# Antibody Fv variants against a Lysinibacillus DUF2922 protein

A phenylalanine set between valines in a surface loop is the most distinctive residue of this site on the DUF2922 domain-containing protein from Lysinibacillus. The site also takes in a helix and the edge of a β-sheet. All structures and binding effects described here are computational predictions, not measurements.

Target sequence: MTQILELQFETTMGKTAIVTIDAPKPAITASDIQQVMQTIITGNVFEVKTGAFVAIKGARIINRQVSTFEFGTV

Starting Fv: VH: QVQLQESGPGLVKPSETLSLTCSVSGAPVSAFSLIWIRQPAGKGLEWIGRFHFLGIVDYNPSLRSRVTMSVDTSKNQFSLKLTSVTAADTAVYYCARLVTIENDNEREDYWGQGTLVTVSS VL: DIQMTQSPATLSASVGDRVSITCRASQSVYDYLAWYQQKPGKAPKLLIYKASNLQSGVPSRFSGSGSGSEFTLTISSLQPDDFAIYYCQQLESTPYTFGQGTKVEIK

Folding the sequences together gives this model.
């Protein structure tokens, strides 16, 4: 899992909720992301303890690289 | 409330194509991730693949050459096709939505009831 | 592919017993691990996500622990409703593989 797209929402109780998408498409645009996020809000798609998703707060792509160190391996 | 329901042929002949549909109610298909999982009788669970509009469609490498997942937004349905089936493809097939919501420490866990597909001559 | 190995394959226990099921990954999955319960003829039900978070509506006798490559599901006091098959699943990288299952049955 080398890239993760985070979709950041505000909830009814004023908290941040983050939905993650693994392996985002390489050519997605801000418009594509905003359209999906607005659909999520309008459709009331998720139920969480802090209420419904009511606003877009942002989105970001996180690139993760992992280096593994081995100790005592035979 | 989101509900998922699989439908399919029940019986498929060897070498033919298995086609399944997952009907979604309570949310548009464009708003979430869907996965397909199968379980042969008396055996464990096998992840088949994942579809999301913003993500690369990802398939289990063991099935990648034979599997296609698609969506029909007008019918609010996901589809699974598996070609060139054999008896080893006999299983209960599930569609599911499994989404982790990070800062809220919650996970959406919706499964269909499953549909049995038997591959038999 | 990340291989998930559960032990034991079958666990015989009595109501009230404390039971533990282990799940080992062939490489680190960090905390991206879920536990499911499945009863005959039913879809799996999520119990634990991200190794240790209890799903809403799941009794507090269930708990998860571990990180990296070794994880444990514990039922602190087994109840009649808990006799089922349990699966772990890693969610670090695709394919999101499951363990082979552990059947918990009445002794």
């Amino acid at each position: 899992m080398t890239q993760i797209l985070e979709l950041q929402f505000e909830t009814t109780m004023g908290k941040t909720a983050i939905v993650t998408i693994d392996a985002p498409k390489p050519a997605i645009t801000a418009s594509d992301i905003q359209q999906v996020m607005q659909t999520i809000i309008t459709g009331n798609v998720f139920e969480v303890k802090t209420g419904a998703f009511v606003a877009i707060k942002g989105a970001r792509i996180i690139n993760r690289q992992v280096s593994t160190f081995e100790f005592g391996t035979v | 409330q989101v509900q998922l329901q699989e439908s399919g042929p029940g019986l498929v002949k060897p070498s033919e194509t298995l086609s399944l549909t997952c009907s979604v109610s309570g949310a548009p298909v464009s708003a979430f991730s869907l996965i397909w999982i199968r379980q042969p009788a008396g055996k464990g669970l096998e992840w088949i693949g994942r579809f999301h509009f913003l993500g690369i469609v990802d398939y289990n490498p063991s099935l990648r050459s034979r599997v296609t997942m698609s969506v029909d937004t007008s019918k609010n349905q996901f589809s699974l096709k598996l070609t060139s089936v054999t008896a080893a493809d006999t299983a209960v097939y599930y569609c599911a939505r499994l989404v982790t919501i990070e800062n809220d420490n919650e996970r959406e866990d919706y499964w269909g009831q499953g549909t049995l597909v038997t591959v038999s001559s | 592919d990340i291989q998930m190995t559960q032990s034991p394959a079958t666990l015989s226990a009595s109501v009230g017993d404390r039971v533990s099921i282990t799940c080992r990954a062939s490489q680190s999955v960090y905390d991206y691990l879920a536990w499911y319960q499945q009863k005959p003829g039913k879809a799996p039900k999520l119990l634990i996500y991200k190794a240790s978070n209890l799903q809403s509506g799941v009794p507090s006798r269930f708990s998860g622990s571990g990180s990296g490559s070794e994880f444990t599901l514990t039922i602190s006091s087994l109840q009649p409703d808990d006799f089922a098959i349990y699966y772990c699943q890693q969610l670090e990288s695709t394919p999101y593989t499951f363990g082979q299952g552990t059947k918990v049955e009445i002794k």

Antibody residues are marked VH or VL and numbered sequentially along each chain; unmarked residues belong to the target. Each variant is compared with the parent sequence, the best design up to that point.

## VH R97S and VH I101E

Both substitutions fall in CDR-H3, where VH Arg97 rests against Phe46 and VH Ile101 against Phe46, Val48 and Phe53. Predicted affinity is much lower, and no reliable complex emerges. A charge facing this hydrophobic cluster is a plausible cause, although shortening the arginine may also contribute.

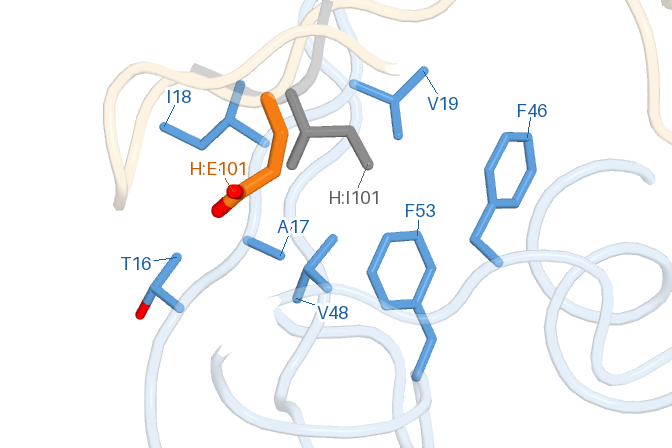
VH I101E near Phe46, Val48 and Phe53, with the old side chain gray, the new one orange and target residues blue. In every panel, a dashed line is a polar contact in that particular model; the discussion ignores those that don't recur across predictions.

## VH R50L and VH E108P

In CDR-H2, VH Arg50 forms a salt bridge with Asp22, while VH Glu108 of CDR-H3 lies against Phe46. The variant has much lower predicted affinity and an uncertain binding mode. Leucine cannot pair with a carboxylate, and proline may distort the loop; either could be responsible.

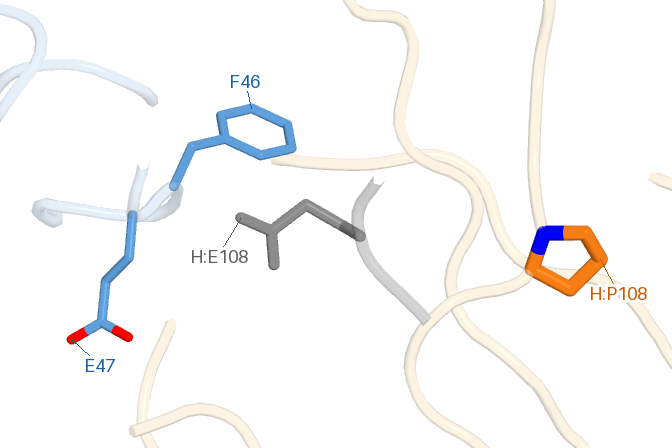
VH E108P near Phe46 and Glu47, with the variant overlaid on the earlier design's pose.

## VH H52N and VH V99H

These substitutions replace VH His52, which contacts Ile21 from CDR-H2, and VH Val99, which contacts Phe46 from CDR-H3. Together they give much lower predicted affinity, with no dependable placement of the Fv. Both put a more polar side chain against a nonpolar surface, which may explain the loss.

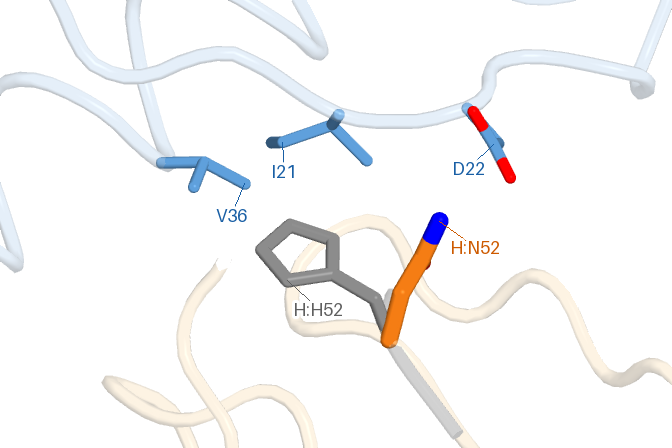
VH H52N near Ile21, Asp22 and Val36.

## VH A31E

VH Ala31 of CDR-H1 sits against Ile40 and Val45. With glutamate here, predicted affinity is lower. The new contacts cannot be assigned, but a larger, charged side chain probably fits poorly against these aliphatic residues.

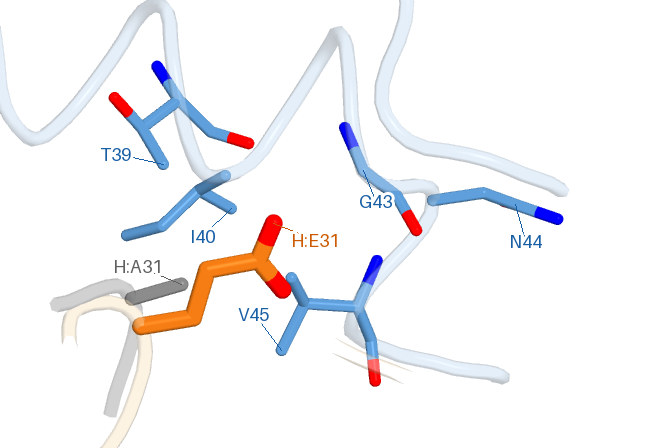
VH A31E near Ile40 and Val45, with the variant overlaid on the earlier design's pose.

## VH G55L and VL Y96F

VH Gly55 in CDR-H2 only grazes the stretch from Ile21 to Lys25, and VL Tyr96 in CDR-L3 hydrogen-bonds to Asp22. Predicted affinity is lower for the pair, and the complex is poorly defined. Leucine may be too bulky so near the target backbone, while phenylalanine lacks the hydroxyl that serves Asp22.

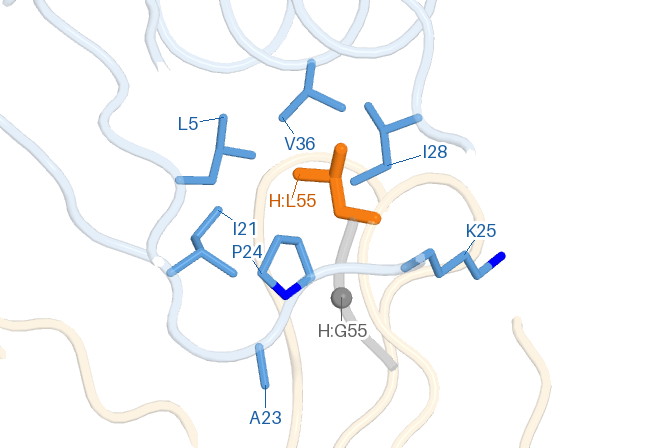
VH G55L near Ile21, Ala23, Pro24 and Lys25.

## VH I101N

This variant changes only VH Ile101, the partner of Phe46, Val48 and Phe53. Its predicted affinity is much lower. No trustworthy structure results, but the loss suggests that even an uncharged polar group is costly here, presumably because it sheds water without finding hydrogen-bond partners.

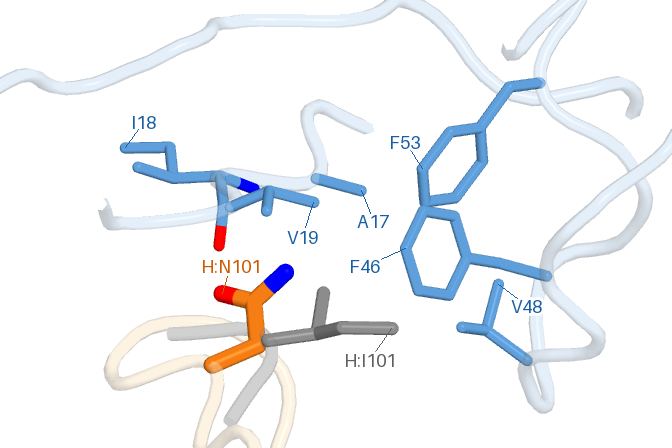
VH I101N near Phe46, Val48 and Phe53, with the variant overlaid on the earlier design's pose.

## VL E92D

The substitution shortens VL Glu92, which forms a salt bridge from CDR-L3 to Arg64. Predicted affinity is essentially unchanged. The aspartate loses the bridge and merely brushes Thr2, so the ion pair seems to add little, as is common where water competes for the charges.

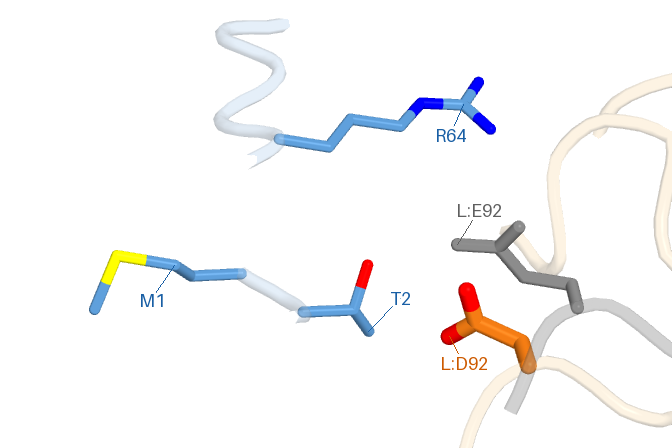
VL E92D near Met1, Thr2 and Arg64.

## VL Y96I

Isoleucine replaces VL Tyr96, the hydrogen-bond partner of Asp22. The result is lower predicted affinity and no well-defined complex. Both replacements tried here remove the hydroxyl, which suggests that the bond matters, though the aromatic ring is also lost this time.

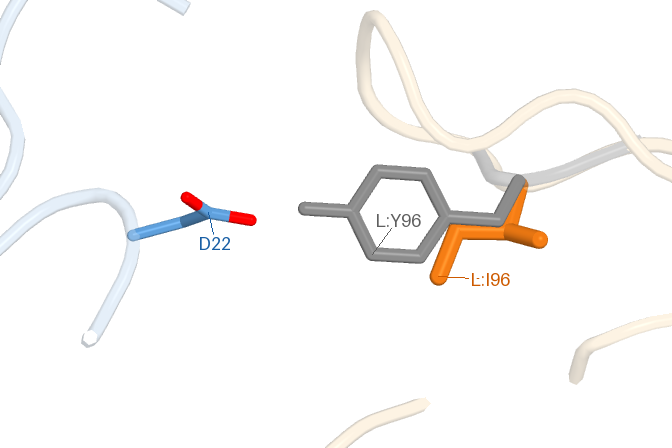
VL Y96I near Asp22, with the variant overlaid on the earlier design's pose.

## VH I56Y and VH E108N

VH Ile56 of CDR-H2 makes a backbone hydrogen bond with Ala23 and leans on Pro26; VH Glu108 contacts Phe46. This combination has lower predicted affinity, and its position on the target is uncertain. Tyrosine may crowd the Pro26 loop, or asparagine may cover Phe46 less well.

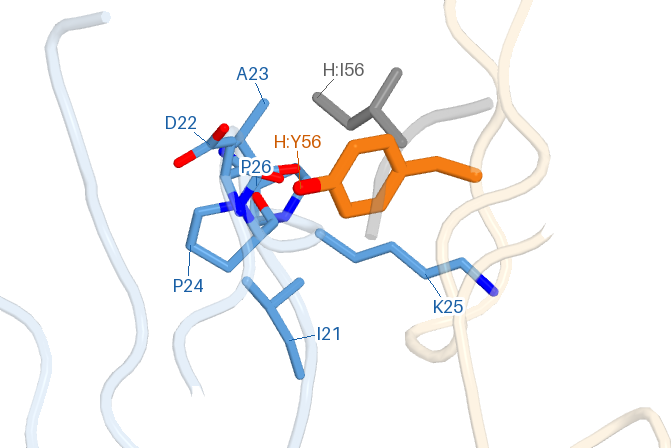
VH I56Y near Ala23, Lys25 and Pro26, with the variant overlaid on the earlier design's pose.

## VH G55A

Alanine adds a methyl group to VH Gly55, which lightly touches Ile21 through Lys25. Predicted affinity is much higher, and the variant becomes the parent sequence. Its light contacts stay the same, while VH Arg50 gains a hydrogen bond to the Asp22 backbone. The contacts hardly explain so large a gain. Alanine may steady the turn without the crowding that leucine could cause.

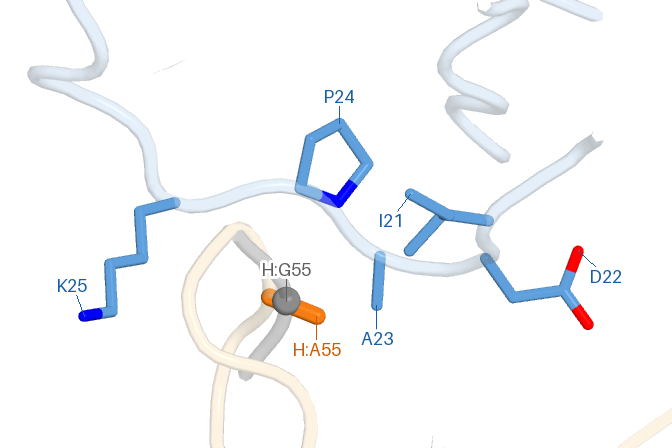
VH G55A beside Ile21 through Lys25.

## VH F53Y and VH E106Y

In the new parent sequence, VH Phe53 of CDR-H2 hydrogen-bonds through its backbone to Lys25. VH Glu106 of CDR-H3 contacts Val48 and Lys49 and bonds to the Lys49 backbone. With both tyrosines, predicted affinity is higher, and both are carried forward.

VH Tyr53 keeps the Lys25 bond, whereas VH Tyr106 bonds to Thr20 instead of Lys49. VH Thr100 gains backbone pairing with Thr20, VH Arg97 bonds to the Val45 backbone, and VH Phe32 meets Phe46. In exchange, VH Ala27 leaves Val45, and VH Ile101 leaves Ala17 and Phe53. Better pairing of CDR-H3 with the target strand may underlie the gain, but neither substitution can be credited alone.

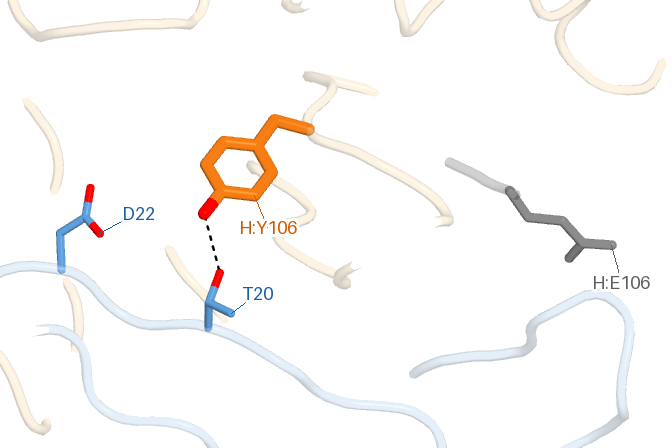
VH E106Y near Thr20 and Asp22, with the old binder overlaid on the new pose.

## VH I56V

Valine trims VH Ile56, which bonds to the Ala23 backbone and contacts Pro26. Predicted affinity stays about level, and the parent sequence is retained. The backbone bond persists and the side chain now meets Lys25, so a smaller branched residue apparently suffices.

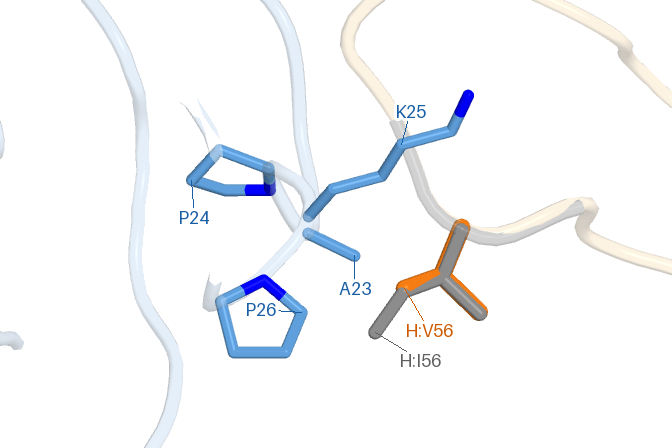
VH I56V near Ala23, Lys25 and Pro26.

## VH L54A and VH I56V

The same trimming of VH Ile56, beside Pro26, accompanies a change at VH Leu54. This CDR-H2 leucine nestles among Leu5, Asp32, Ile33 and Val36 and bonds to the Lys25 backbone. Predicted affinity is much lower.

Both positions keep their backbone bonds but lose their side-chain packing, and VH Phe32 leaves Phe46. A contact between VH Ala31 and Ile40 and a salt bridge from VH Arg50 to Asp22 do not compensate. Since VH I56V alone is neutral, the likely cause is the hydrophobic pocket that alanine leaves empty.

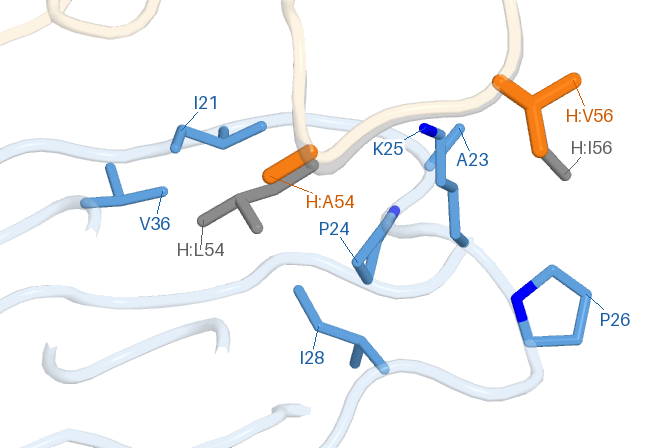
VH L54A and VH I56V near Ile21, Lys25, Pro26 and Val36.

## VH E102Q

VH Glu102 of CDR-H3 packs against Ile18 and pairs with its backbone, but lies near the like charge of Glu6. Glutamine leaves predicted affinity about the same and is not kept. It preserves the Ile18 contacts and hydrogen-bonds to Glu6, while VH Arg50 trades its Asp22 backbone bond for a salt bridge. The repulsion is probably weak.

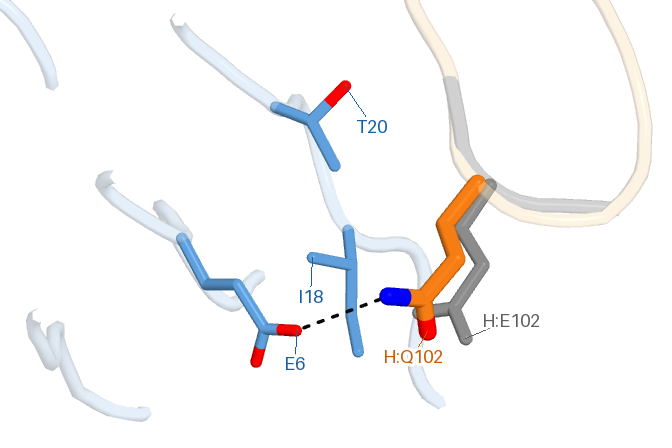
VH E102Q near Glu6, Ile18 and Thr20.

## VH I101F

Phenylalanine replaces VH Ile101, which now contacts Phe46 and Val48. There is no appreciable change in predicted affinity, so the parent sequence stands. The ring also reaches Val19 and Phe53, but VH Val99 loses Phe46 and VH Asp104 loses Val48. These gains and losses may cancel.

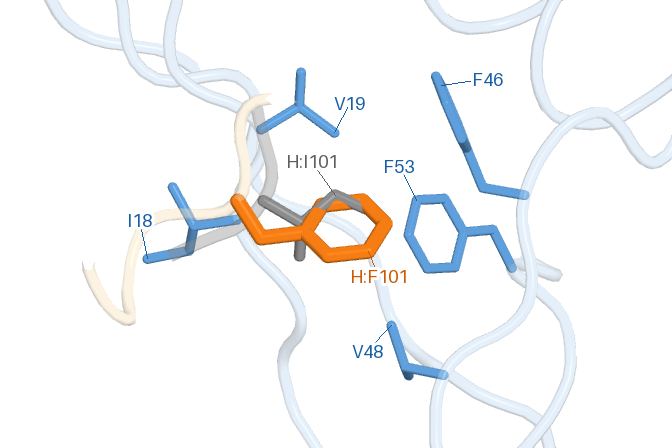
VH I101F among Val19, Phe46, Val48 and Phe53.

## VH I101L

Here VH Ile101, against Phe46 and Val48, becomes its isomer leucine. Predicted affinity is comparable, and the substitution is not adopted. Leucine packs against Val19 instead, and VH Val99 and VH Asp104 again lose their contacts. At Asp22, VH Tyr106 adds a hydrogen bond and VH Arg50 switches to a salt bridge. Taken with the polar replacements, this suggests that hydrophobicity matters more here than exact shape.

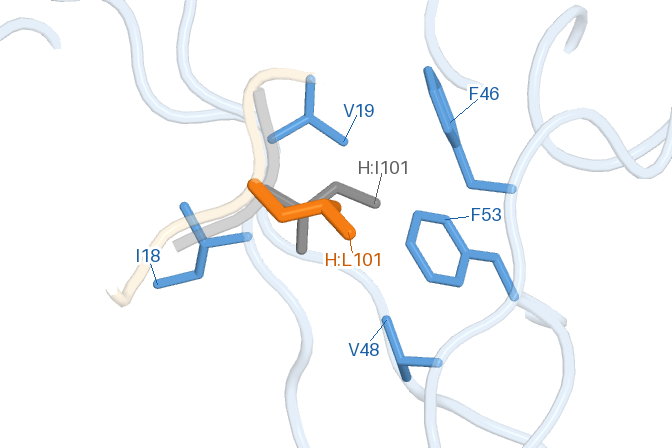
VH I101L near Val19, Phe46 and Val48.

## The resulting design

The best design carries VH F53Y, G55A and E106Y. Its interface is modelled with confidence, and its predicted affinity is much higher than that of the starting Fv.

Final Fv: VH: QVQLQESGPGLVKPSETLSLTCSVSGAPVSAFSLIWIRQPAGKGLEWIGRFHYLAIVDYNPSLRSRVTMSVDTSKNQFSLKLTSVTAADTAVYYCARLVTIENDNYREDYWGQGTLVTVSS VL: DIQMTQSPATLSASVGDRVSITCRASQSVYDYLAWYQQKPGKAPKLLIYKASNLQSGVPSRFSGSGSGSEFTLTISSLQPDDFAIYYCQQLESTPYTFGQGTKVEIK

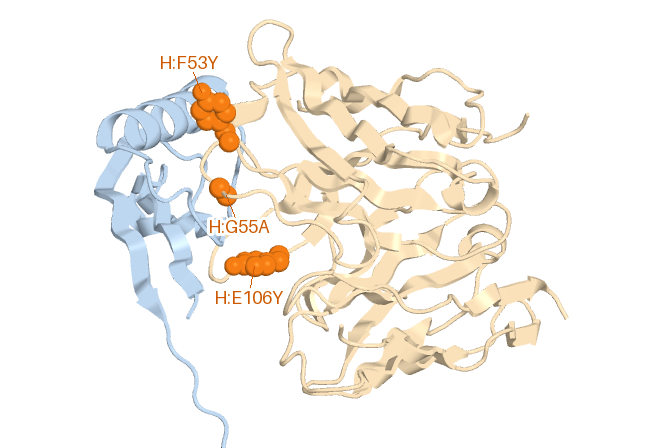
The final complex, with the target pale blue, the binder pale orange and side chains that differ from the start as orange spheres.

## What the target asks of a binder

The predictions favor hydrophobic anchors on both sides of the site: leucine at VH 54, in the pocket by Leu5, Ile33 and Val36, and isoleucine, leucine or phenylalanine at VH 101, near Val19 and the Phe46 loop. Backbone hydrogen bonds along Ile18 to Lys25 link these anchors. Alanine is preferred at VH 55, and isoleucine or valine serves at VH 56. Tyrosines at VH 53 and 106 help as a pair.

Asp22 appears to need polar partners, namely VL Tyr96 and, less certainly, VH Arg50. The salt bridge to Arg64 and the repulsion from Glu6 seem to matter little. The predictions argue against polar side chains at VH 101, glutamate at VH 31 and shrinking VH Leu54. Evidence from paired substitutions also cautions against bulk at VH 55 or 56 and against disturbing the residues that surround Phe46.